A tryptophan lies among the strands at this site on a putative lumazine-binding protein from Rhizobium, with hydrophobic neighbours and both acidic and basic residues nearby.

The target: MTRLFGVKNEVCTLWHERIDIWQFRHWQRLLQPCEFARPTTMGNTMRRDTELLDAIQIYFDALYACDLALFDQVFHPACSLFDADEGRITVDPIANYRQVIAKRVSPASRAQDREDEIILIDWLSPKAATVKVRPRIHANIFIDHLCFARGAEGWRIVAKVWHLESVKS

Our starting nanobody: EVQLVESGGGLVQAGGSLRLSCVASGITENPQMMAWYRQPPGNERDWVATIKGERTWYADSVKGRFTVSRDNAKNTLYLQMNSLEPEDTATYYCWDFRDQIWGQGTLVTVSS

The two are predicted to dock like this:
């Protein structure tokens, strides 16, 4: 959909690999009044995608504000984080990462511009997806694989593999 | 308890060099990601350089003049500062990502 408004990318490739979150939200707002009352199959697909996109936004907001309530909402208690940049697998249980968030001076407290991006949503099933995102936390640009699963309480991250992609000047 | 202690600051003439050190104590594993920041007098703290693993990043204002490095055996982060300019005058701080902590800072004054 972003490509229909002047961003030149191949529609099929970009639709499967990357979504501009601002354009996606804009399209959701425009389509609701124009859509007929009940496209049965399309309505269910839009609601499923919207629920996952909302969970991803909670992830971005939790990091931006260092908000522990949002953090607890989006992360499963059994989640662990993994990093391999130093040639071994570093593992942080979610409780350790929660302490990092609790201690961090939030980007929101510095009025940082948001630069968060969804790169890819790769569906395993209707209730499981791997999501590739690029959040900004202060000068640091991270790239994450977030393994999401949907249980009775909604979508939660059950695993995160992360990488420091770049540091802004 | 994790602590960071910077040292190596002082007064230096423009064009000179200094090497700053930051010793990390109370850690159980080598820090994954560390950085140098600086706070010029009367200004906010600015990012200078970051190291993670073997990769390094620099602010544009210091590229080619400053080098960040790390000795994991000594839990020490270094900042080699060459071709110093008066605009480099600041208190320099070491920062650790994992523990979200700062050192006390070391003052660098570059005179013309």
């Amino acid at each position: 959909m972003t490509r229909l408004f002047g961003v030149k990318n191949e529609v099929c490739t970009l639709w499967h690999e990357r979504i501009d979150i601002w354009q996606f939200r804009h399209w959701q707002r425009l389509l609701q009044p124009c859509e007929f009352a009940r496209p049965t199959t399309m309505g269910n697909t839009m609601r499923r995608d919207t629920e996952l996109l909302d969970a991803i936004q909670i992830y971005f907001d939790a990091l931006y504000a260092c908000d522990l309530a949002l953090f607890d909402q989006v992360f499963h208690p059994a989640c662990s984080l993994f990093d391999a940049d130093e040639g071994r697998i570093t593992v942080d249980p979610i409780a350790n990462y929660r302490q990092v968030i609790a201690k961090r001076v939030s980007p929101a407290s510095r009025a940082q511009d948001r630069e968060d991006e969804i790169i890819l949503i790769d569906w395993l099933s209707p209730k499981a997806a791997t999501v590739k995102v690029r959040p900004r936390i202060h000068a640091n640009i991270f790239i994450d694989h977030l393994c999401f699963a949907r249980g009775a309480e909604g979508w939660r991250i059950v695993a995160k593999v992360w990488h420091l992609e770049s540091v802004k000047s | 308890e994790v602590q960071l202690v910077e040292s190596g600051g002082g007064l230096v003439q423009a064009g000179g060099s200094l090497r700053l050190s930051c010793v990390a104590s109370g850690i159980t594993e080598n820090p994954q990601m560390m950085a140098w920041y600086r706070q010029p007098p009367g200004n906010e703290r600015d990012w200078v350089a970051t190291i993670k693993g073997e990769r390094t990043w620099y602010a544009d204002s210091v590229k080619g003049r400053f080098t960040v490095s790390r000795d994991n055996a000594k839990n020490t982060l270094y900042l080699q500062m060459n071709s110093l300019e008066p605009e480099d005058t600041a208190t320099y701080y070491c920062w650790d990502f994992r523990d979200q902590i700062w050192g006390q800072g070391t003052l660098v004054t570059v005179s013309s």

Effects on binding are judged by a model's interface score, so structures and outcomes alike are computed, not measured. Numbering runs sequentially along each chain, without an antibody scheme. Substituted residues are always the binder's, and their contact partners the target's. Each variant is compared with the parent sequence, the best design so far.

## Gly53→Ser

We begin in CDR2, where Gly53 grazes the target's Glu86. With serine, the score is essentially unchanged. Hydrogen bonds appear to Glu86 and the Asp85 backbone, perhaps only replacing bonds to water, and the parent sequence stays.

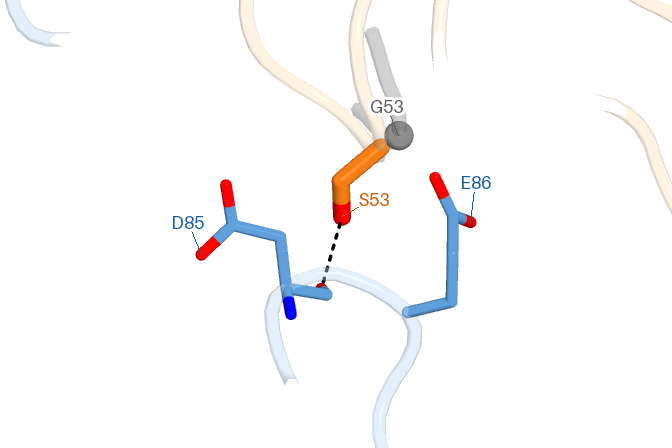
Gly53→Ser beside Asp85 and Glu86, with the old residue gray, the new orange and the target's residues blue. The close-ups each come from a single predicted structure, whose polar contacts are dashed; the description keeps to bonds found in a majority of the models.

## Ala59→Asn

Ala59, also in CDR2, brushes the target's terminal Ser169. Asparagine is expected to make little difference. Its contact is just as marginal, and we keep alanine.

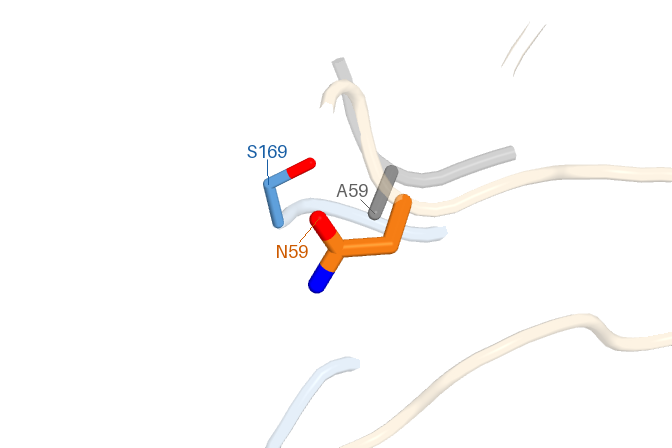
Ala59→Asn beside the target's Ser169.

## Gln32→Tyr + Gly53→Ser + Trp57→Phe

Gln32 in CDR1 hydrogen-bonds to Thr90, Gly53 grazes Glu86, and Trp57 in CDR2 covers Leu164 and Val167. This variant is superior by the score and becomes the parent sequence.

Tyr32 rests against Thr90 and Trp162, our opening tryptophan. Ser53 meets Asp85 and Glu86, while Phe57 keeps the old contacts and adds Ser166. Broader packing may explain the gain, though we cannot credit any one substitution.

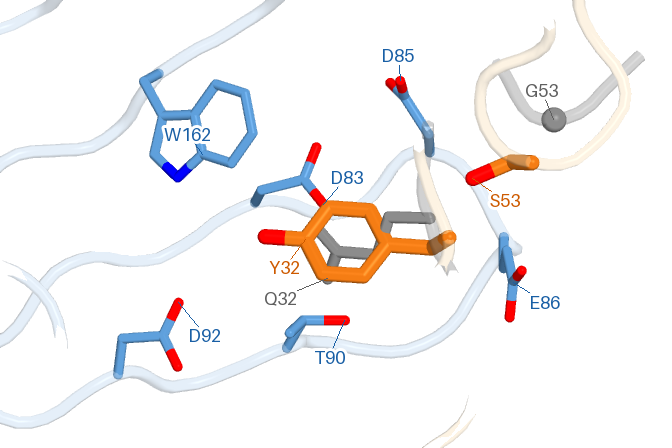
Gln32→Tyr + Gly53→Ser with the target's Asp85, Glu86, Thr90 and Trp162.

## Gln100→Glu

Gln100 in CDR3 lies against the target's Val100, Lys103 and Arg104. Glutamate is expected to reduce affinity, so we leave it behind. It forms a salt bridge with Arg104 but loses the other contacts, and here the charge pair may not repay that loss.

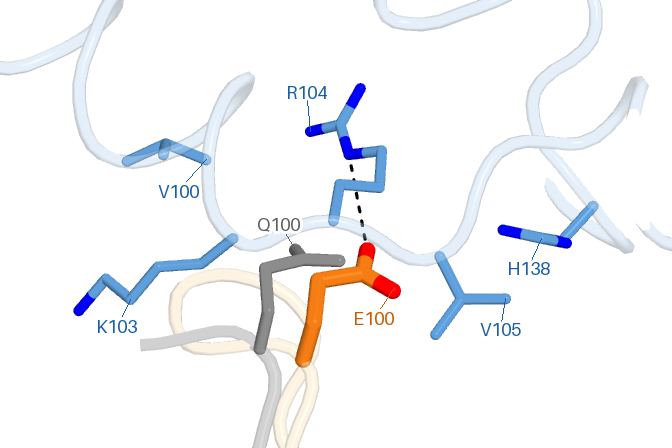
Gln100→Glu with the target's Val100, Lys103 and Arg104.

## Met33→Phe

Met33 in CDR1 touches Leu164. Phenylalanine is expected to enhance affinity, and we carry it forward. The ring reaches Phe142 and Trp162 as well as Leu164, so it probably fills this hydrophobic patch better than a slender, flexible methionine.

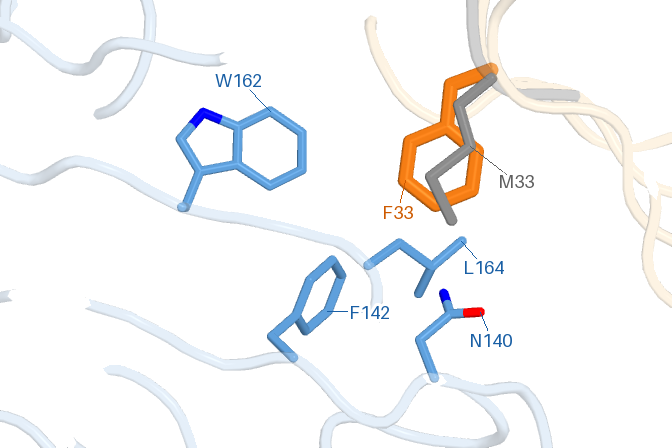
Met33→Phe with the target's Asn140, Phe142, Trp162 and Leu164.

## Thr50→Phe + Phe57→Leu + Arg98→Leu

Thr50 sits on Val167, Phe57 spans Leu164, Ser166 and Val167, and Arg98 in CDR3 skims Val100. By the score, the combination is far inferior, and we drop it. No reliable complex is predicted, so we can only guess at crowding around position 50 or lost coverage at 57.

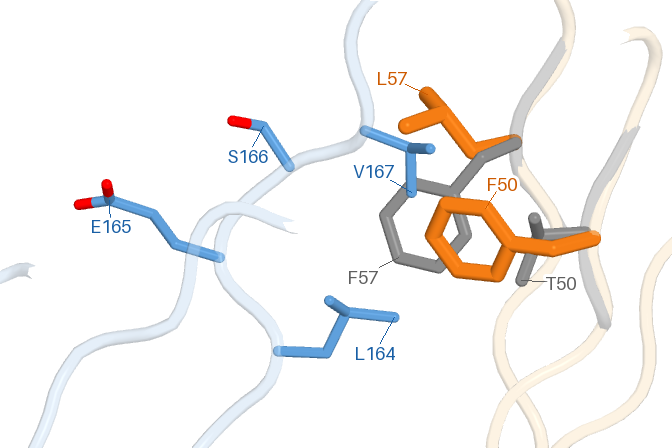
Thr50→Phe + Phe57→Leu overlaid on the parent's pose, beside target residues Leu164 to Val167.

## Lys52→Ser + Ser53→Gly + Phe97→Leu

Lys52 in CDR2 pairs with Asp83 and Asp85 while lying across Trp162 and Leu164. Ser53 hydrogen-bonds to Glu86, and Phe97 touches Val100. These substitutions are expected to hurt badly and are discarded. The model cannot place the binder with confidence; losing lysine's salt bridges is one plausible cause.

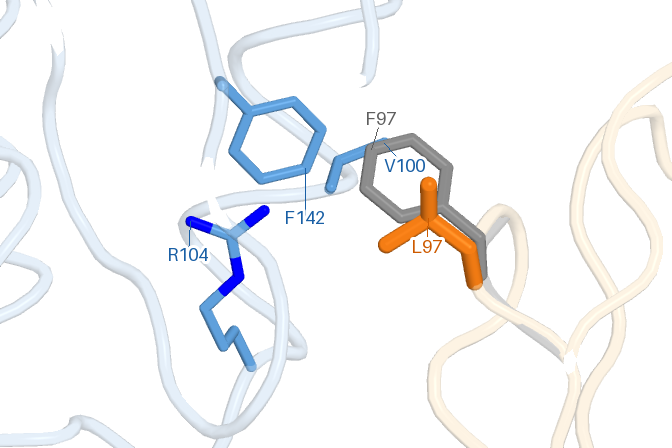
Phe97→Leu overlaid on the parent's pose, with the target's Val100, Arg104 and Phe142.

## Lys52→Gly + Ser53→Asp + Phe57→Tyr

Again Lys52 holds the aspartates and Ser53 holds Glu86, while Phe57 covers the Leu164 strand. We expect much lower affinity and keep the parent sequence. The binding geometry is uncertain, but removing a positive charge and adding a negative one beside an acidic loop could cause repulsion.

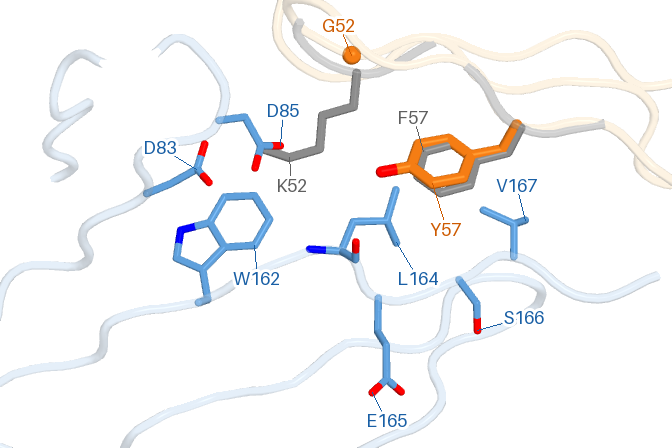
Lys52→Gly + Phe57→Tyr overlaid on the parent's pose, with the target's Asp83, Asp85, Trp162, Leu164 and Val167.

## Ala59→Phe

Ala59 still hardly reaches Ser169. Phenylalanine scores about level with it and is not kept. The ring does settle against Ser169, but a small, polar terminal residue probably offers little to bury.

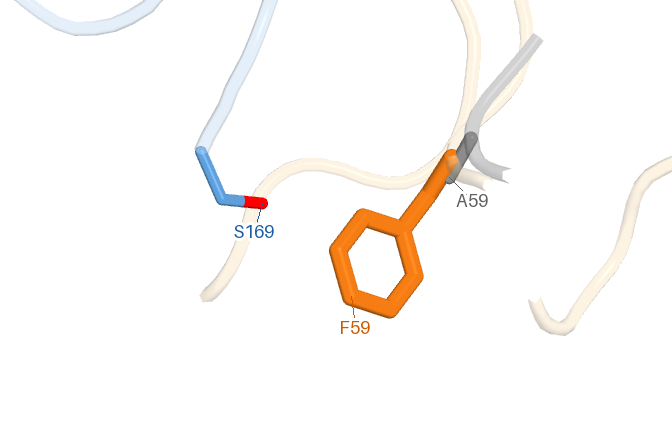
Ala59→Phe beside the target's Ser169.

## Phe57→Tyr + Arg98→His + Gln100→Arg

Phe57 lies along the Leu164 strand, Arg98 skims Val100, and Gln100 meets Val100, Lys103 and Arg104 on the target's helix. This variant is expected to reduce affinity sharply, and we set it aside. We have no trustworthy structure, though Arg100 might be repelled by the helix's positive charges.

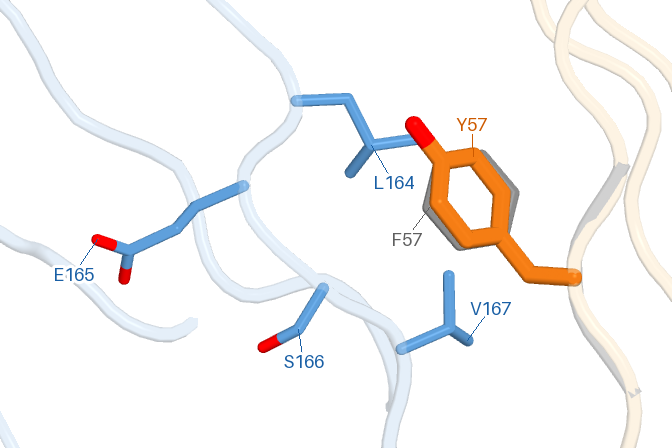
Phe57→Tyr overlaid on the parent's pose, beside target residues Leu164 to Val167.

## Arg55→Ser

Arg55 in CDR2 forms a salt bridge with Asp85 and hydrogen-bonds to His163 and the Leu164 backbone. Serine is inferior by the score, so arginine stays. Ser55 finds no stable partner, presumably being too short, and the binder's Ser53 also loses its hydrogen bond to Glu86.

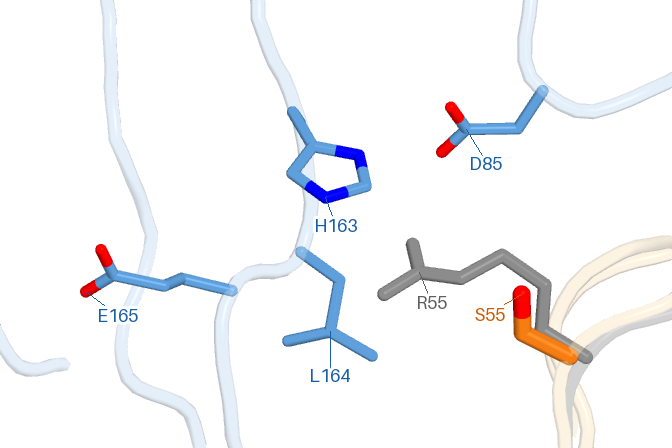
Arg55→Ser with the target's Asp85, His163, Leu164 and Glu165.

## Thr50→Leu + Arg98→Glu + Gln100→Ile

Thr50 touches Val167, Arg98 grazes Val100, and Gln100 rests on the helix. Together the substitutions are expected to hurt greatly, so none is kept. The binder's placement is unresolved, leaving no contacts to explain the loss.

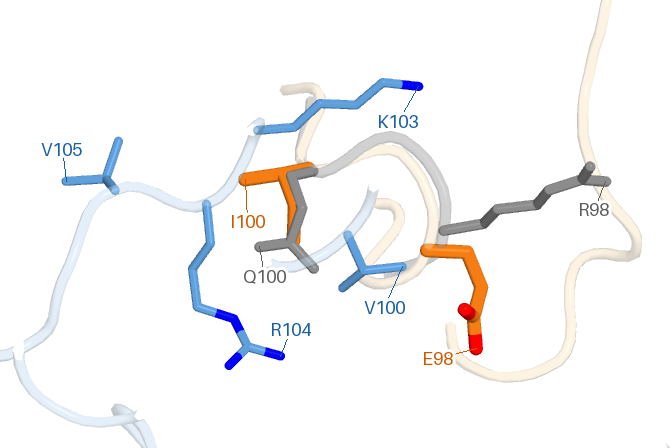
Arg98→Glu + Gln100→Ile overlaid on the parent's pose, with the target's Val100, Lys103 and Arg104.

## Arg55→Gln + Phe57→Leu + Phe97→Pro

Arg55 links Asp85 to the Leu164 strand, Phe57 covers that strand, and Phe97 touches Val100. The variant is far inferior by the score, and the parent sequence stands. No convincing complex emerges. Losing a charge and two rings could contribute, as could proline distorting CDR3.

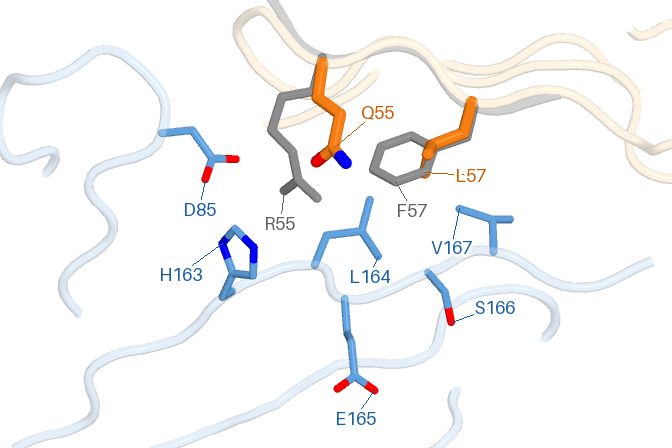
Arg55→Gln + Phe57→Leu overlaid on the parent's pose, with the target's Asp85, His163, Leu164 and Val167.

## Arg98→Lys + Asp99→His + Gln100→Glu

In CDR3, Arg98 skims Val100, Asp99 pairs with Lys103, and Gln100 meets Val100, Lys103 and Arg104. This combination is expected to help and becomes the parent sequence.

Lys98 forms a salt bridge with Asp92, and His99 makes a backbone hydrogen bond to Lys103. Glu100 pairs with Arg104 while retaining glutamine's packing, which it lost when tried alone. Its value may therefore depend on its neighbours, though no single substitution can take the credit.

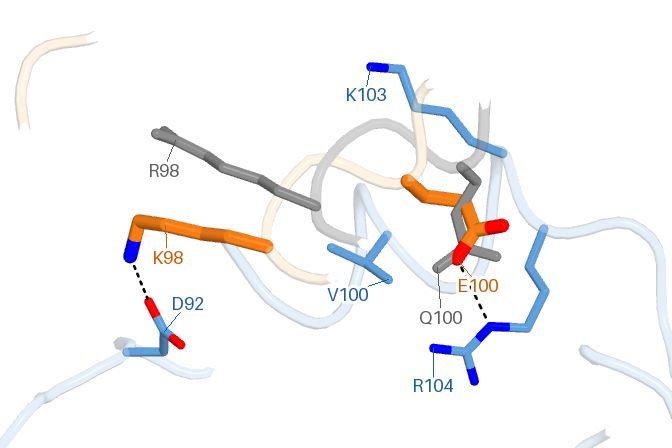
Arg98→Lys + Gln100→Glu with the target's Asp92, Val100, Lys103 and Arg104.

## Phe97→Ser + Lys98→Glu + Glu100→Leu

Phe97 now leans on Phe142 and Trp162, while Lys98 pairs with Asp92 and Glu100 with Arg104. Affinity is expected to fall steeply, and we drop the variant. Its binding mode is unclear, but giving up a ring and both charge pairs is a likely cause.

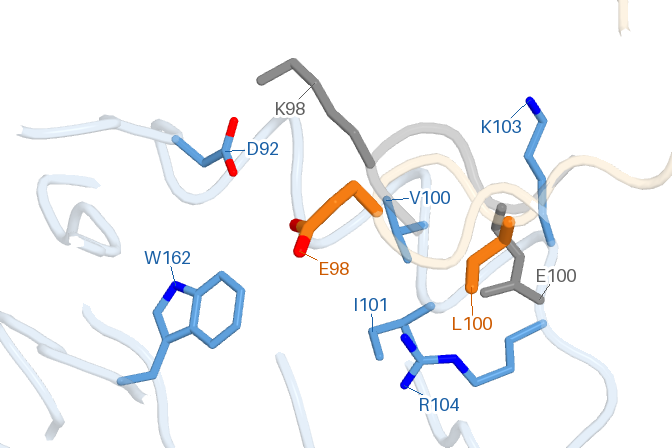
Lys98→Glu + Glu100→Leu overlaid on the parent's pose, with the target's Asp92, Val100, Lys103 and Arg104.

## What this target wants

Our best design, far superior to the start by the score, carries Gln32→Tyr + Met33→Phe + Gly53→Ser + Trp57→Phe + Arg98→Lys + Asp99→His + Gln100→Glu.

Its sequence: EVQLVESGGGLVQAGGSLRLSCVASGITENPYFMAWYRQPPGNERDWVATIKSERTFYADSVKGRFTVSRDNAKNTLYLQMNSLEPEDTATYYCWDFKHEIWGQGTLVTVSS

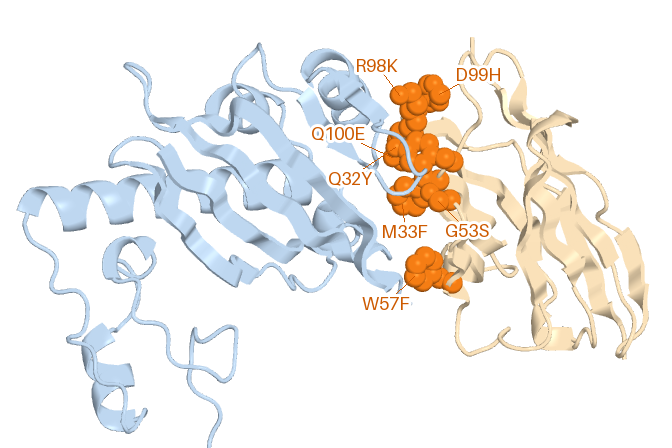
The final complex, with the target pale blue, the binder pale orange and the substituted side chains as orange spheres.

The predictions favor aromatic cover for the target's Phe142, Trp162, Leu164 and Val167, supplied by the binder's Phe33, Phe57 and Phe97, with the clearest evidence at 33. They favor long, positive side chains at binder positions 52, facing Asp83 and Asp85, and 55, reaching the His163 strand. In CDR3 they favor Lys98, His99 and Glu100 as a set, with charges matched to the target's Asp92 and Arg104.

Neither substitution at binder position 59 brings a predicted gain. The predictions argue against shortening Arg55, trading away packing for a lone salt bridge, and stripping several rings or paired charges at once.